# Nanobody substitutions against a bacterial four helix bundle protein

Target, a bacterial four helix bundle protein: MIAPTTHRDLLAWAEAMTLVEVVYRDTAGFPKEETYGLVSQIRRAAVSVPSNIAEGAARNSSREWVQFLGITCGSLAELDTQLELAIRLGFLKADAPAVNQMHRVGRLVRLLRKSLKIRSDEKK

Starting nanobody, numbered sequentially along the chain: EVQLVESGGGLVQPGGSLRLSCAASGFTISDYAMSWVRQAPGKGLEWIGRIFSDGLTVYNPSLESLVTISRDNSKNTLYLQMNSLRAEDTATYYCARDSDDGLYIGPRGMDYWGQGTTVTVSS

This is the structural model for those sequences.
Amino acid sequence: MIAPTTHRDLLAWAEAMTLVEVVYRDTAGFPKEETYGLVSQIRRAAVSVPSNIAEGAARNSSREWVQFLGITCGSLAELDTQLELAIRLGFLKADAPAVNQMHRVGRLVRLLRKSLKIRSDEKK
Amino acid sequence: EVQLVESGGGLVQPGGSLRLSCAASGFTISDYAMSWVRQAPGKGLEWIGRIFSDGLTVYNPSLESLVTISRDNSKNTLYLQMNSLRAEDTATYYCARDSDDGLYIGPRGMDYWGQGTTVTVSS
């Protein structure tokens, strides 16, 4: 029996939601002059990660799902860059929880993309 | 044919440690996500954790400090190391292969299960 699938059942989505929580926590102590600068940009990139995973999961086409996971990878790359800037500027430690969680989510998204490609090939 | 055989269970004192093994045949374990799941007497299944094909491990948050999942690809064998065991860890422990490459939370989507090995934690 194939059970119904929603984004809430996906490990990648759950870990991405945790990423957002950790990012908000890790950026709470940034300088106030960054509220509408780097903090806003980091949080926006972080929120888009689980959002794009969820949007992809709502599609019934593996091709569309892979497309949204590609957008998710883009958001992760943006977040990676912004967290590195925060580290270089002294706002964030290199071993901050947000950095570790971002890398874990990236690996899960890559695994999800691989699985969807394999399933598409097997149906042919 | 795909087979999973758990071993290493037994009686252990509270605070003790135990390493469980899961010998796989009929497939290469490093090509799949693999999970450990347990079932305490009279309870439902509780997912312990998962190792993905690339080696990433993910654990049930309530058990993360207790357990470590590893594998030896040359022996096609999955391991569960358990430390600081408590009476509530008494259960039958199963290894399972994820048919969905470990995409989903918990024990859903597992296509092959072992018969289990029983761990009893008692004074």

All structures and binding outcomes here are computed, not measured.

## CDR3 and the target's N-terminal segment

Trial 1 makes T57I in CDR2 and L103F in CDR3. Binder Thr57 hydrogen-bonds through its backbone to target Arg104, while Leu103 pairs backbones with target Leu11 and touches Leu112 and Ser115. The combination is predicted to be advantageous and becomes the best design so far. Phe103 keeps those contacts and adds target Leu111, and binder Asp101 gains a salt bridge to target Arg119. The ring plausibly covers the hydrophobic helix face more fully, though T57I may contribute.

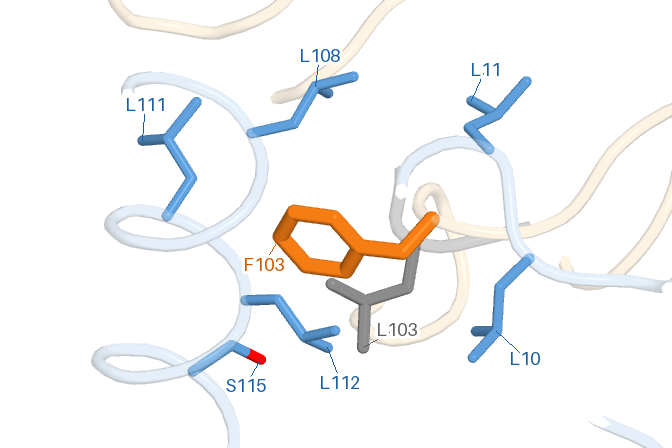
L103F, with the old side chain gray, the new one orange, and target residues including Leu11, Leu111 and Leu112 blue. These views use one predicted model apiece and draw its polar contacts as dashes; the discussion ignores those that don't recur across predictions.

Trial 2 combines V58I, D101G, F103L and I105P. Binder Val58 grazes the target, Asp101 contacts its Met1, Ile2 and Arg119, Phe103 covers its leucines, and Ile105 pairs backbones with its Asp9. The set is predicted to be severely damaging. Ile58 gains packing, but Gly101 loses contact and Leu103 touches less of the helix. Proline has no amide hydrogen to donate, which likely explains the missing bond to target Asp9.

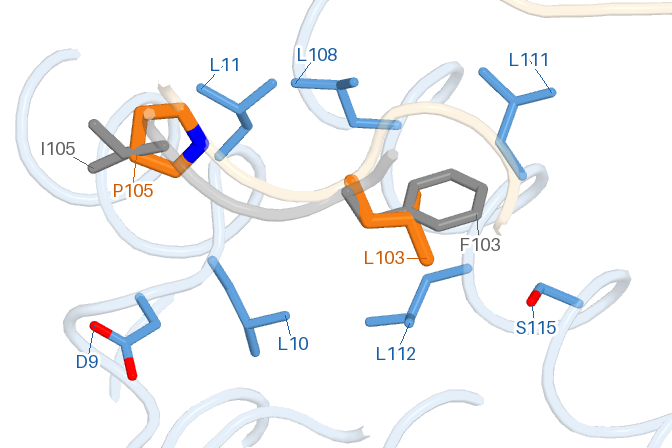
F103L and I105P beside target Asp9, Leu11 and Leu112.

Trial 3 introduces G55W, D101Y, Y104M and I105V. Binder Gly55 lies near target Arg107, Asp101 bridges to target Arg119, and Tyr104 and Ile105 rest on target Asp9 and Leu10. Together they are predicted to be harmful. Trp55 adds little, Tyr101 touches Arg119 without pairing charges, and Met104 moves toward target Ile2, Ala3 and Pro4. Val105 keeps its backbone bond. The new packing may not repay the lost polar contacts.

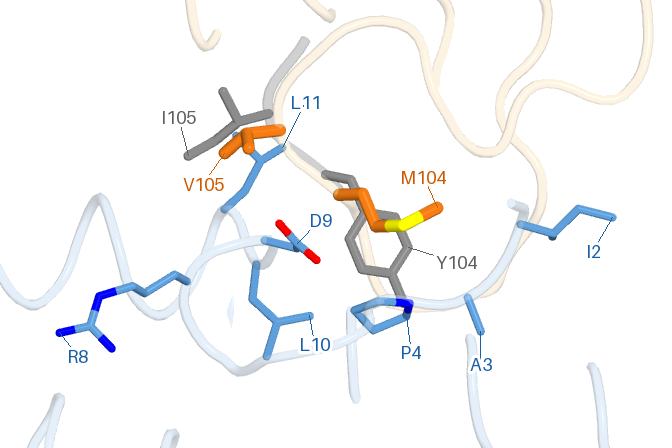
Y104M and I105V with target Ile2, Pro4, Asp9 and Leu11.

Trial 4 pairs D100F with F103L, where binder Asp100 touches target Met1 and Phe103 lies against target Leu111, Leu112 and Ser115. This is predicted to be damaging. Phe100 turns to target Arg119, and Leu103 packs only against Leu112. Thinner coverage of the helix is a plausible cost, but the two effects cannot be separated.

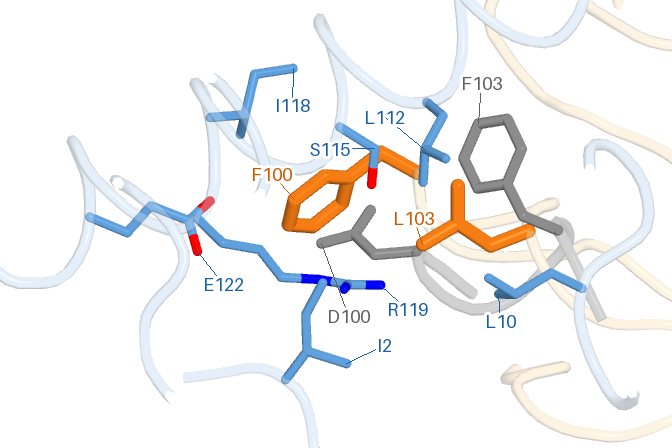
F103L and D100F near target Leu112, Ser115 and Arg119.

Trial 5 applies Y104V, I105N and R108N to binder residues that meet target Asp9 through packing, a backbone bond and a salt bridge, respectively. The change is predicted to be very harmful. The binder shifts: Val104 takes over the bond to Asp9, Gly102 replaces Phe103 as the backbone partner of target Leu11, and the salt bridge disappears. The pairing slips by one residue, perhaps because polar Asn105 cannot anchor the loop on the target's leucines.

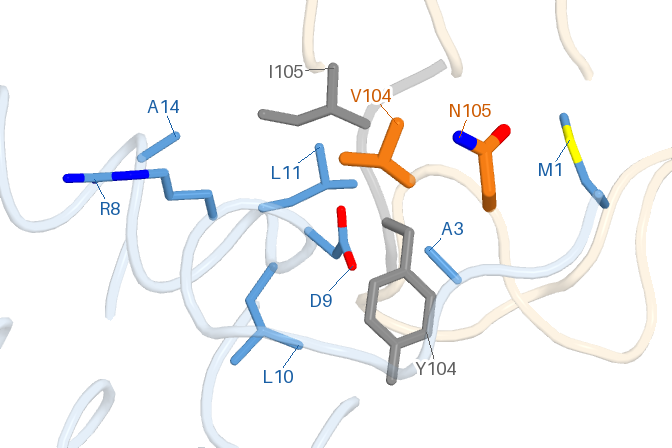
Y104V and I105N around target Asp9, Leu10 and Leu11.

## CDR2, CDR3 and the helix face

Trial 6 makes S53W and L56N. Binder Ser53 skims target Leu111, and Leu56 sits against target Arg104, Arg107 and Leu108. These substitutions are predicted to be strongly damaging. Trp53 reaches target Lys114 and Asn56 moves to Leu111, while binder Asp54 and Ile57 lose their bonds to the arginines. Added bulk or the loss of a nonpolar side chain probably unseats CDR2, despite a new salt bridge from binder Glu64.

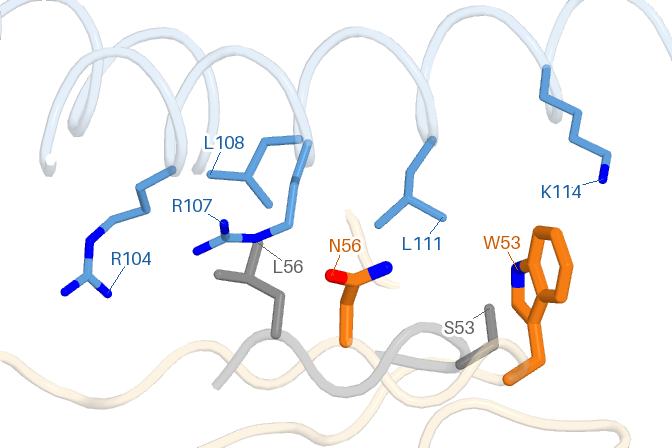
L56N and S53W with target Arg104, Arg107, Leu111 and Lys114.

Trial 7 brings together D54A, D100N and G102L. Binder Asp54 pairs with target Arg107, Asp100 touches target Met1, and Gly102 lies close to target Leu11. The result is predicted to be severely harmful. No reliable bound arrangement emerges, so contacts cannot explain it.

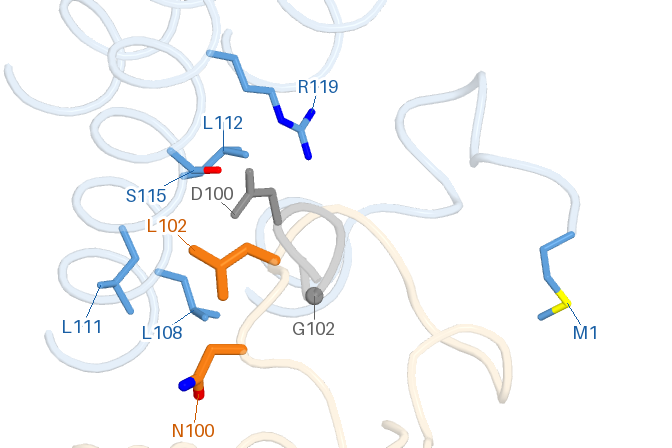
G102L and D100N with target Met1, Leu111 and Arg119.

Trial 8 combines D100F, D101G, Y104L and I105V. The binder's two aspartates contact the target's N-terminus, and Tyr104 and Ile105 lie along its Asp9 and Leu10. The set is predicted to be damaging. Phe100 moves to target Arg119, Gly101 makes no lasting contact, and Leu104 and Val105 hold Asp9 but release Leu10. Removing both acids may leave the N-terminus and Arg119 without a polar partner.

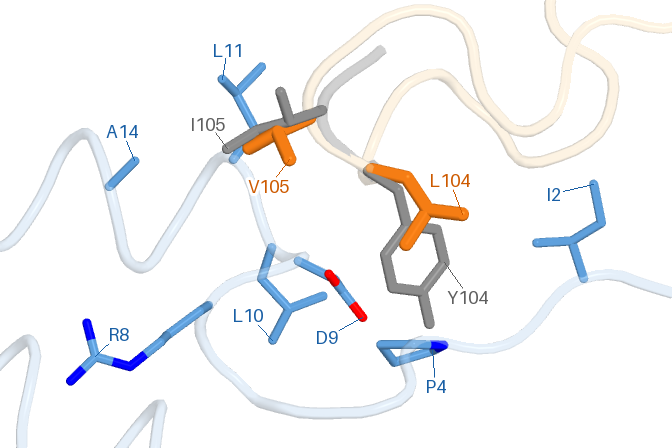
Y104L and I105V beside target Ile2, Pro4, Asp9 and Leu11.

Trial 9 makes I57V, D101A and G102T. Binder Ile57 bonds to target Arg104, Asp101 to target Ile2 and Arg119, and Gly102 brushes target Leu11. The substitutions are predicted to be harmful. Val57 and Thr102 behave much like their predecessors, whereas Ala101 disengages. The likely cost is giving up polar contacts with little in return.

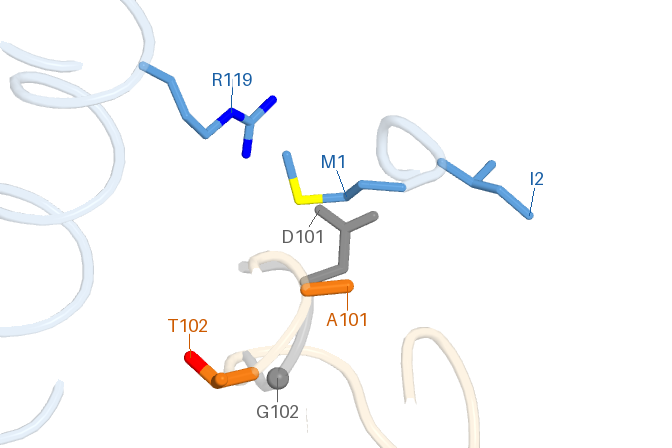
D101A and G102T with target Met1, Ile2 and Arg119.

Trial 10 combines V58I, D101G, Y104L and I105V. Binder Val58 only grazes target Leu11, Glu15 and Arg104, while Asp101, Tyr104 and Ile105 line the target's N-terminal segment. This set is predicted to be helpful and is carried forward. Ile58 now rests against those three target residues. Binder Asp100 bonds to the backbone of target Met1, and framework Glu64 pairs with Arg104 as binder Ile57 lets go. Trial 8 shares the other three substitutions, so the difference lies in gaining Ile58, keeping Asp100, or both.

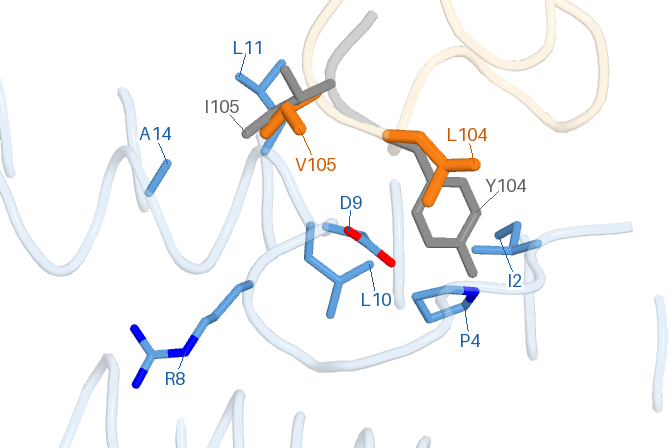
Y104L and I105V against target Pro4, Asp9 and Leu11.

## Charged residues around the interface

Trial 11 introduces S53V, D54Y, I58D and R108Y. Binder Ser53 is free of the target, Asp54 and Arg108 form salt bridges with its Arg107 and Asp9, and Ile58 touches its Leu11, Glu15 and Arg104. The combination is predicted to be highly damaging. Both bridges vanish, and Asp58 displaces binder Glu64 as the partner of Arg104. Binder Phe52 and Leu56 also lose leucine contacts, suggesting that a charge at position 58 is a poor exchange for nonpolar packing.

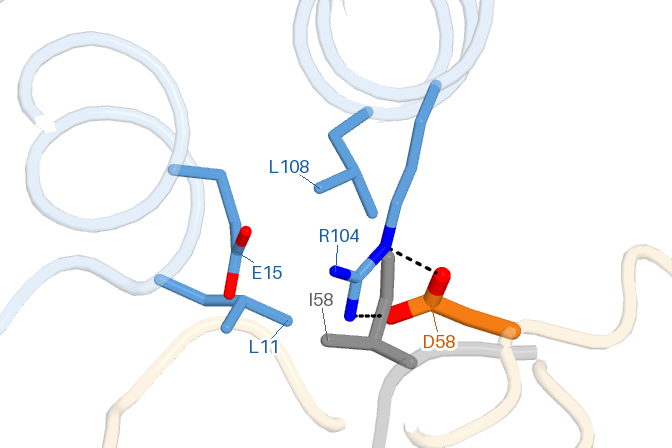
I58D among target Leu11, Glu15, Arg104 and Leu108.

Trial 12 makes D31S, D98A and D100E. Of these binder aspartates only Asp100 engages the target, at Met1, Ile2 and Arg119. The trio is predicted to be harmful. Glu100 leaves those partners for target Leu111, and binder Phe103 loses target Ile2. Asp31 or Asp98 may support the loop's shape without touching the target.

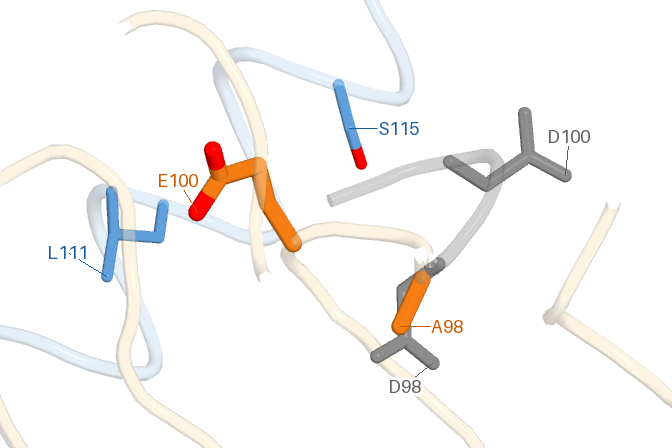
D100E and D98A near target Leu111 and Ser115, with the old binder laid onto the new pose.

Trial 13 makes S53T, D100E and P107T. Binder Ser53 and Pro107 have no lasting target contact, while Asp100 holds the target's N-terminus and Arg119. The change is predicted to be advantageous, giving a new best design so far. Glu100 keeps the bonds to the backbone of target Met1 and Ile2 but loses Arg119, Thr53 skims target Leu111, and Thr107 stays clear. These contacts do not explain the gain, but they suggest that glutamate alone does not account for trial 12.

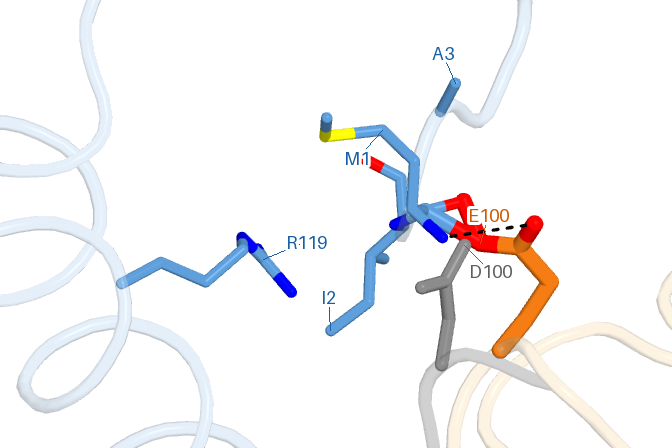
D100E with target Met1, Ile2, Ala3 and Arg119.

## The leucine patch and neighbouring backbone

Trial 14 applies E100F, F103L and V105P. Binder Glu100 bonds to the target's N-terminus, Phe103 spans its Ile2, Leu108, Leu111, Leu112 and Ser115, and Val105 pairs backbones with its Asp9. Together they are predicted to be severely damaging. Phe100 trades hydrogen bonds for packing around target Pro4 and Leu116, Leu103 covers less surface, and Pro105 loses the backbone bond. Any of these losses could contribute.

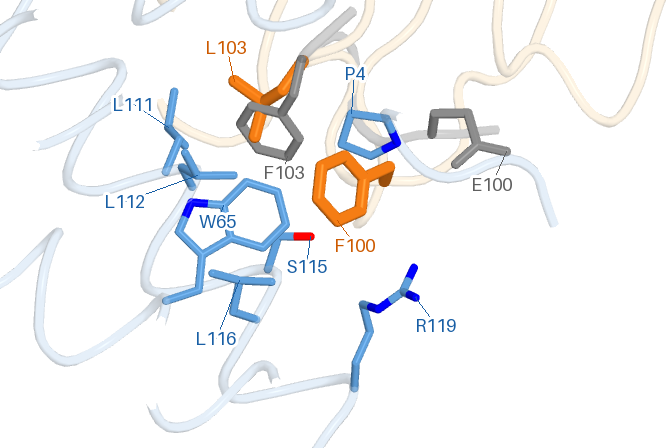
F103L and E100F near target Pro4, Leu112, Leu116 and Arg119.

Trial 15 makes just F103L and V105P, replacing the binder's ring on the target helix and its valine on target Asp9 and Leu11. The pair is predicted to be very harmful. Leu103 packs only against target Leu111 and Leu112, Pro105 lacks the backbone bond, and binder Leu104 leaves Asp9. A large penalty thus arises without E100F, probably from looser packing and interrupted backbone pairing.

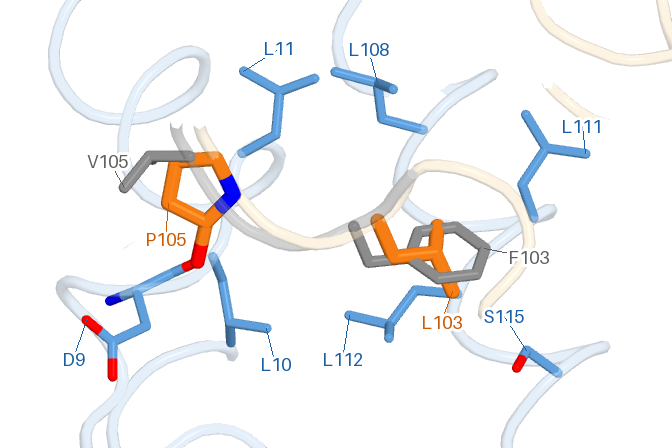
F103L and V105P beside target Asp9, Leu11, Leu111 and Leu112.

Trial 16 combines E100N, F103L and V105H, at binder positions touching the target's N-terminus, helix leucines and Asp9, respectively. The outcome is predicted to be strongly damaging. Asn100 still bonds to target Ile2, and Leu103 and His105 retain their backbone bonds, but both pack less widely. Backbone pairing appears insufficient without well-fitting side chains.

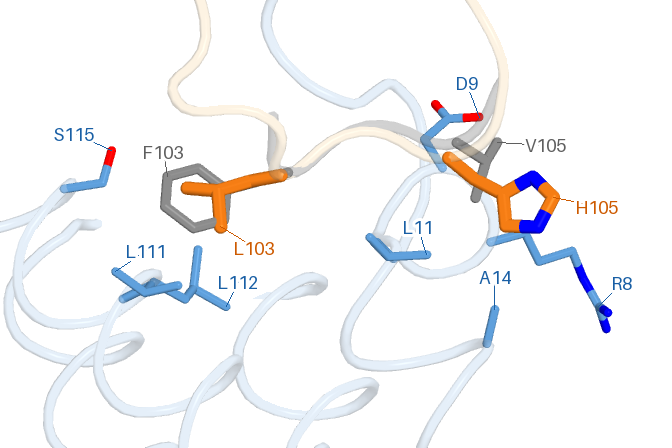
F103L and V105H with target Asp9, Leu11, Ala14 and Leu112.

Trial 17 introduces F52W, E100T, G102A and R108S. Binder Phe52 covers target Leu11, Leu108 and Leu111, Glu100 holds the target's N-terminus, Gly102 brushes its Leu11, and Arg108 pairs with its Asp9. The set is predicted to be tolerated, with essentially no change, and is not carried forward. Trp52 covers the same leucines and Thr100 pairs backbones with target Ile2. The Asp9 salt bridge is lost, so it seems either dispensable or compensated here.

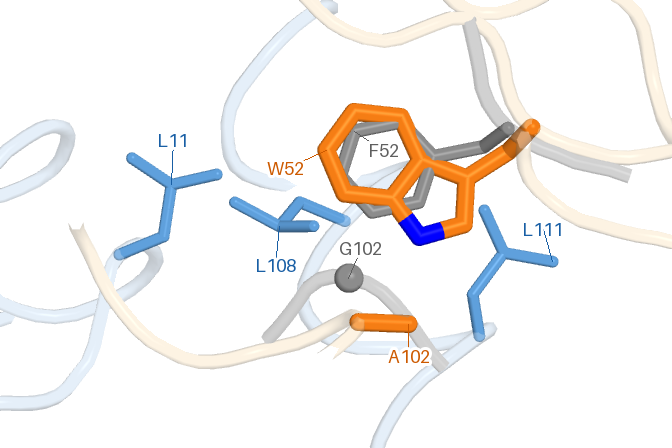
F52W and G102A beside target Leu11, Leu108 and Leu111.

## The whole interface

The best design overall comes from trial 13 and carries S53T, T57I, V58I, D100E, D101G, L103F, Y104L, I105V and P107T. Relative to the start, these are together predicted to be highly advantageous, and the interface is modelled with confidence.

Final nanobody: EVQLVESGGGLVQPGGSLRLSCAASGFTISDYAMSWVRQAPGKGLEWIGRIFTDGLIIYNPSLESLVTISRDNSKNTLYLQMNSLRAEDTATYYCARDSEGGFLVGTRGMDYWGQGTTVTVSS

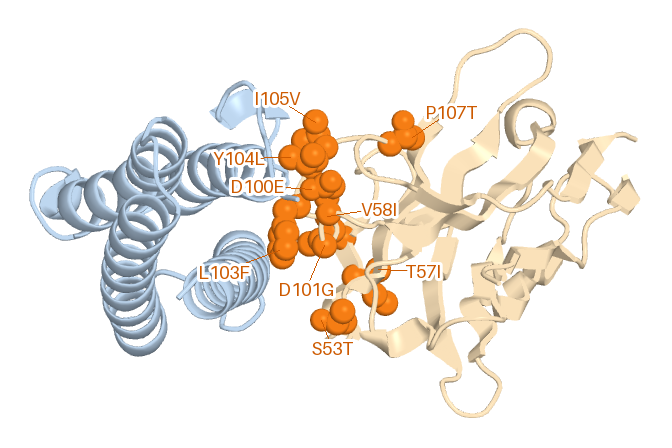
The final complex, with the target pale blue, the binder pale orange and side chains that differ from the start as orange spheres.

The predictions favor hydrophobic cover for target Leu11, Leu108, Leu111 and Leu112. The binder supplies it with phenylalanine at 103, an aromatic ring at 52, leucine at 56 and isoleucine at 58. They also favor backbone pairing from binder positions 103 and 105 to target Leu11 and Asp9, with valine or isoleucine at 105 and a side chain such as leucine at 104 against target Pro4.

Around this core, the favored designs keep a polar residue at binder position 100 or 101 bonded to the target's N-terminal backbone. Acidic binder residues Asp54 and Glu64 complement target Arg107 and Arg104, while the salt bridge from binder Arg108 looks more negotiable.

On the binder, the predictions disfavor sets containing proline, asparagine or histidine at 105, leucine at 103, phenylalanine at 100, polar replacements at 56 or 58, or loss of Asp54. Every trial changes several residues, so these preferences are inferences from combinations.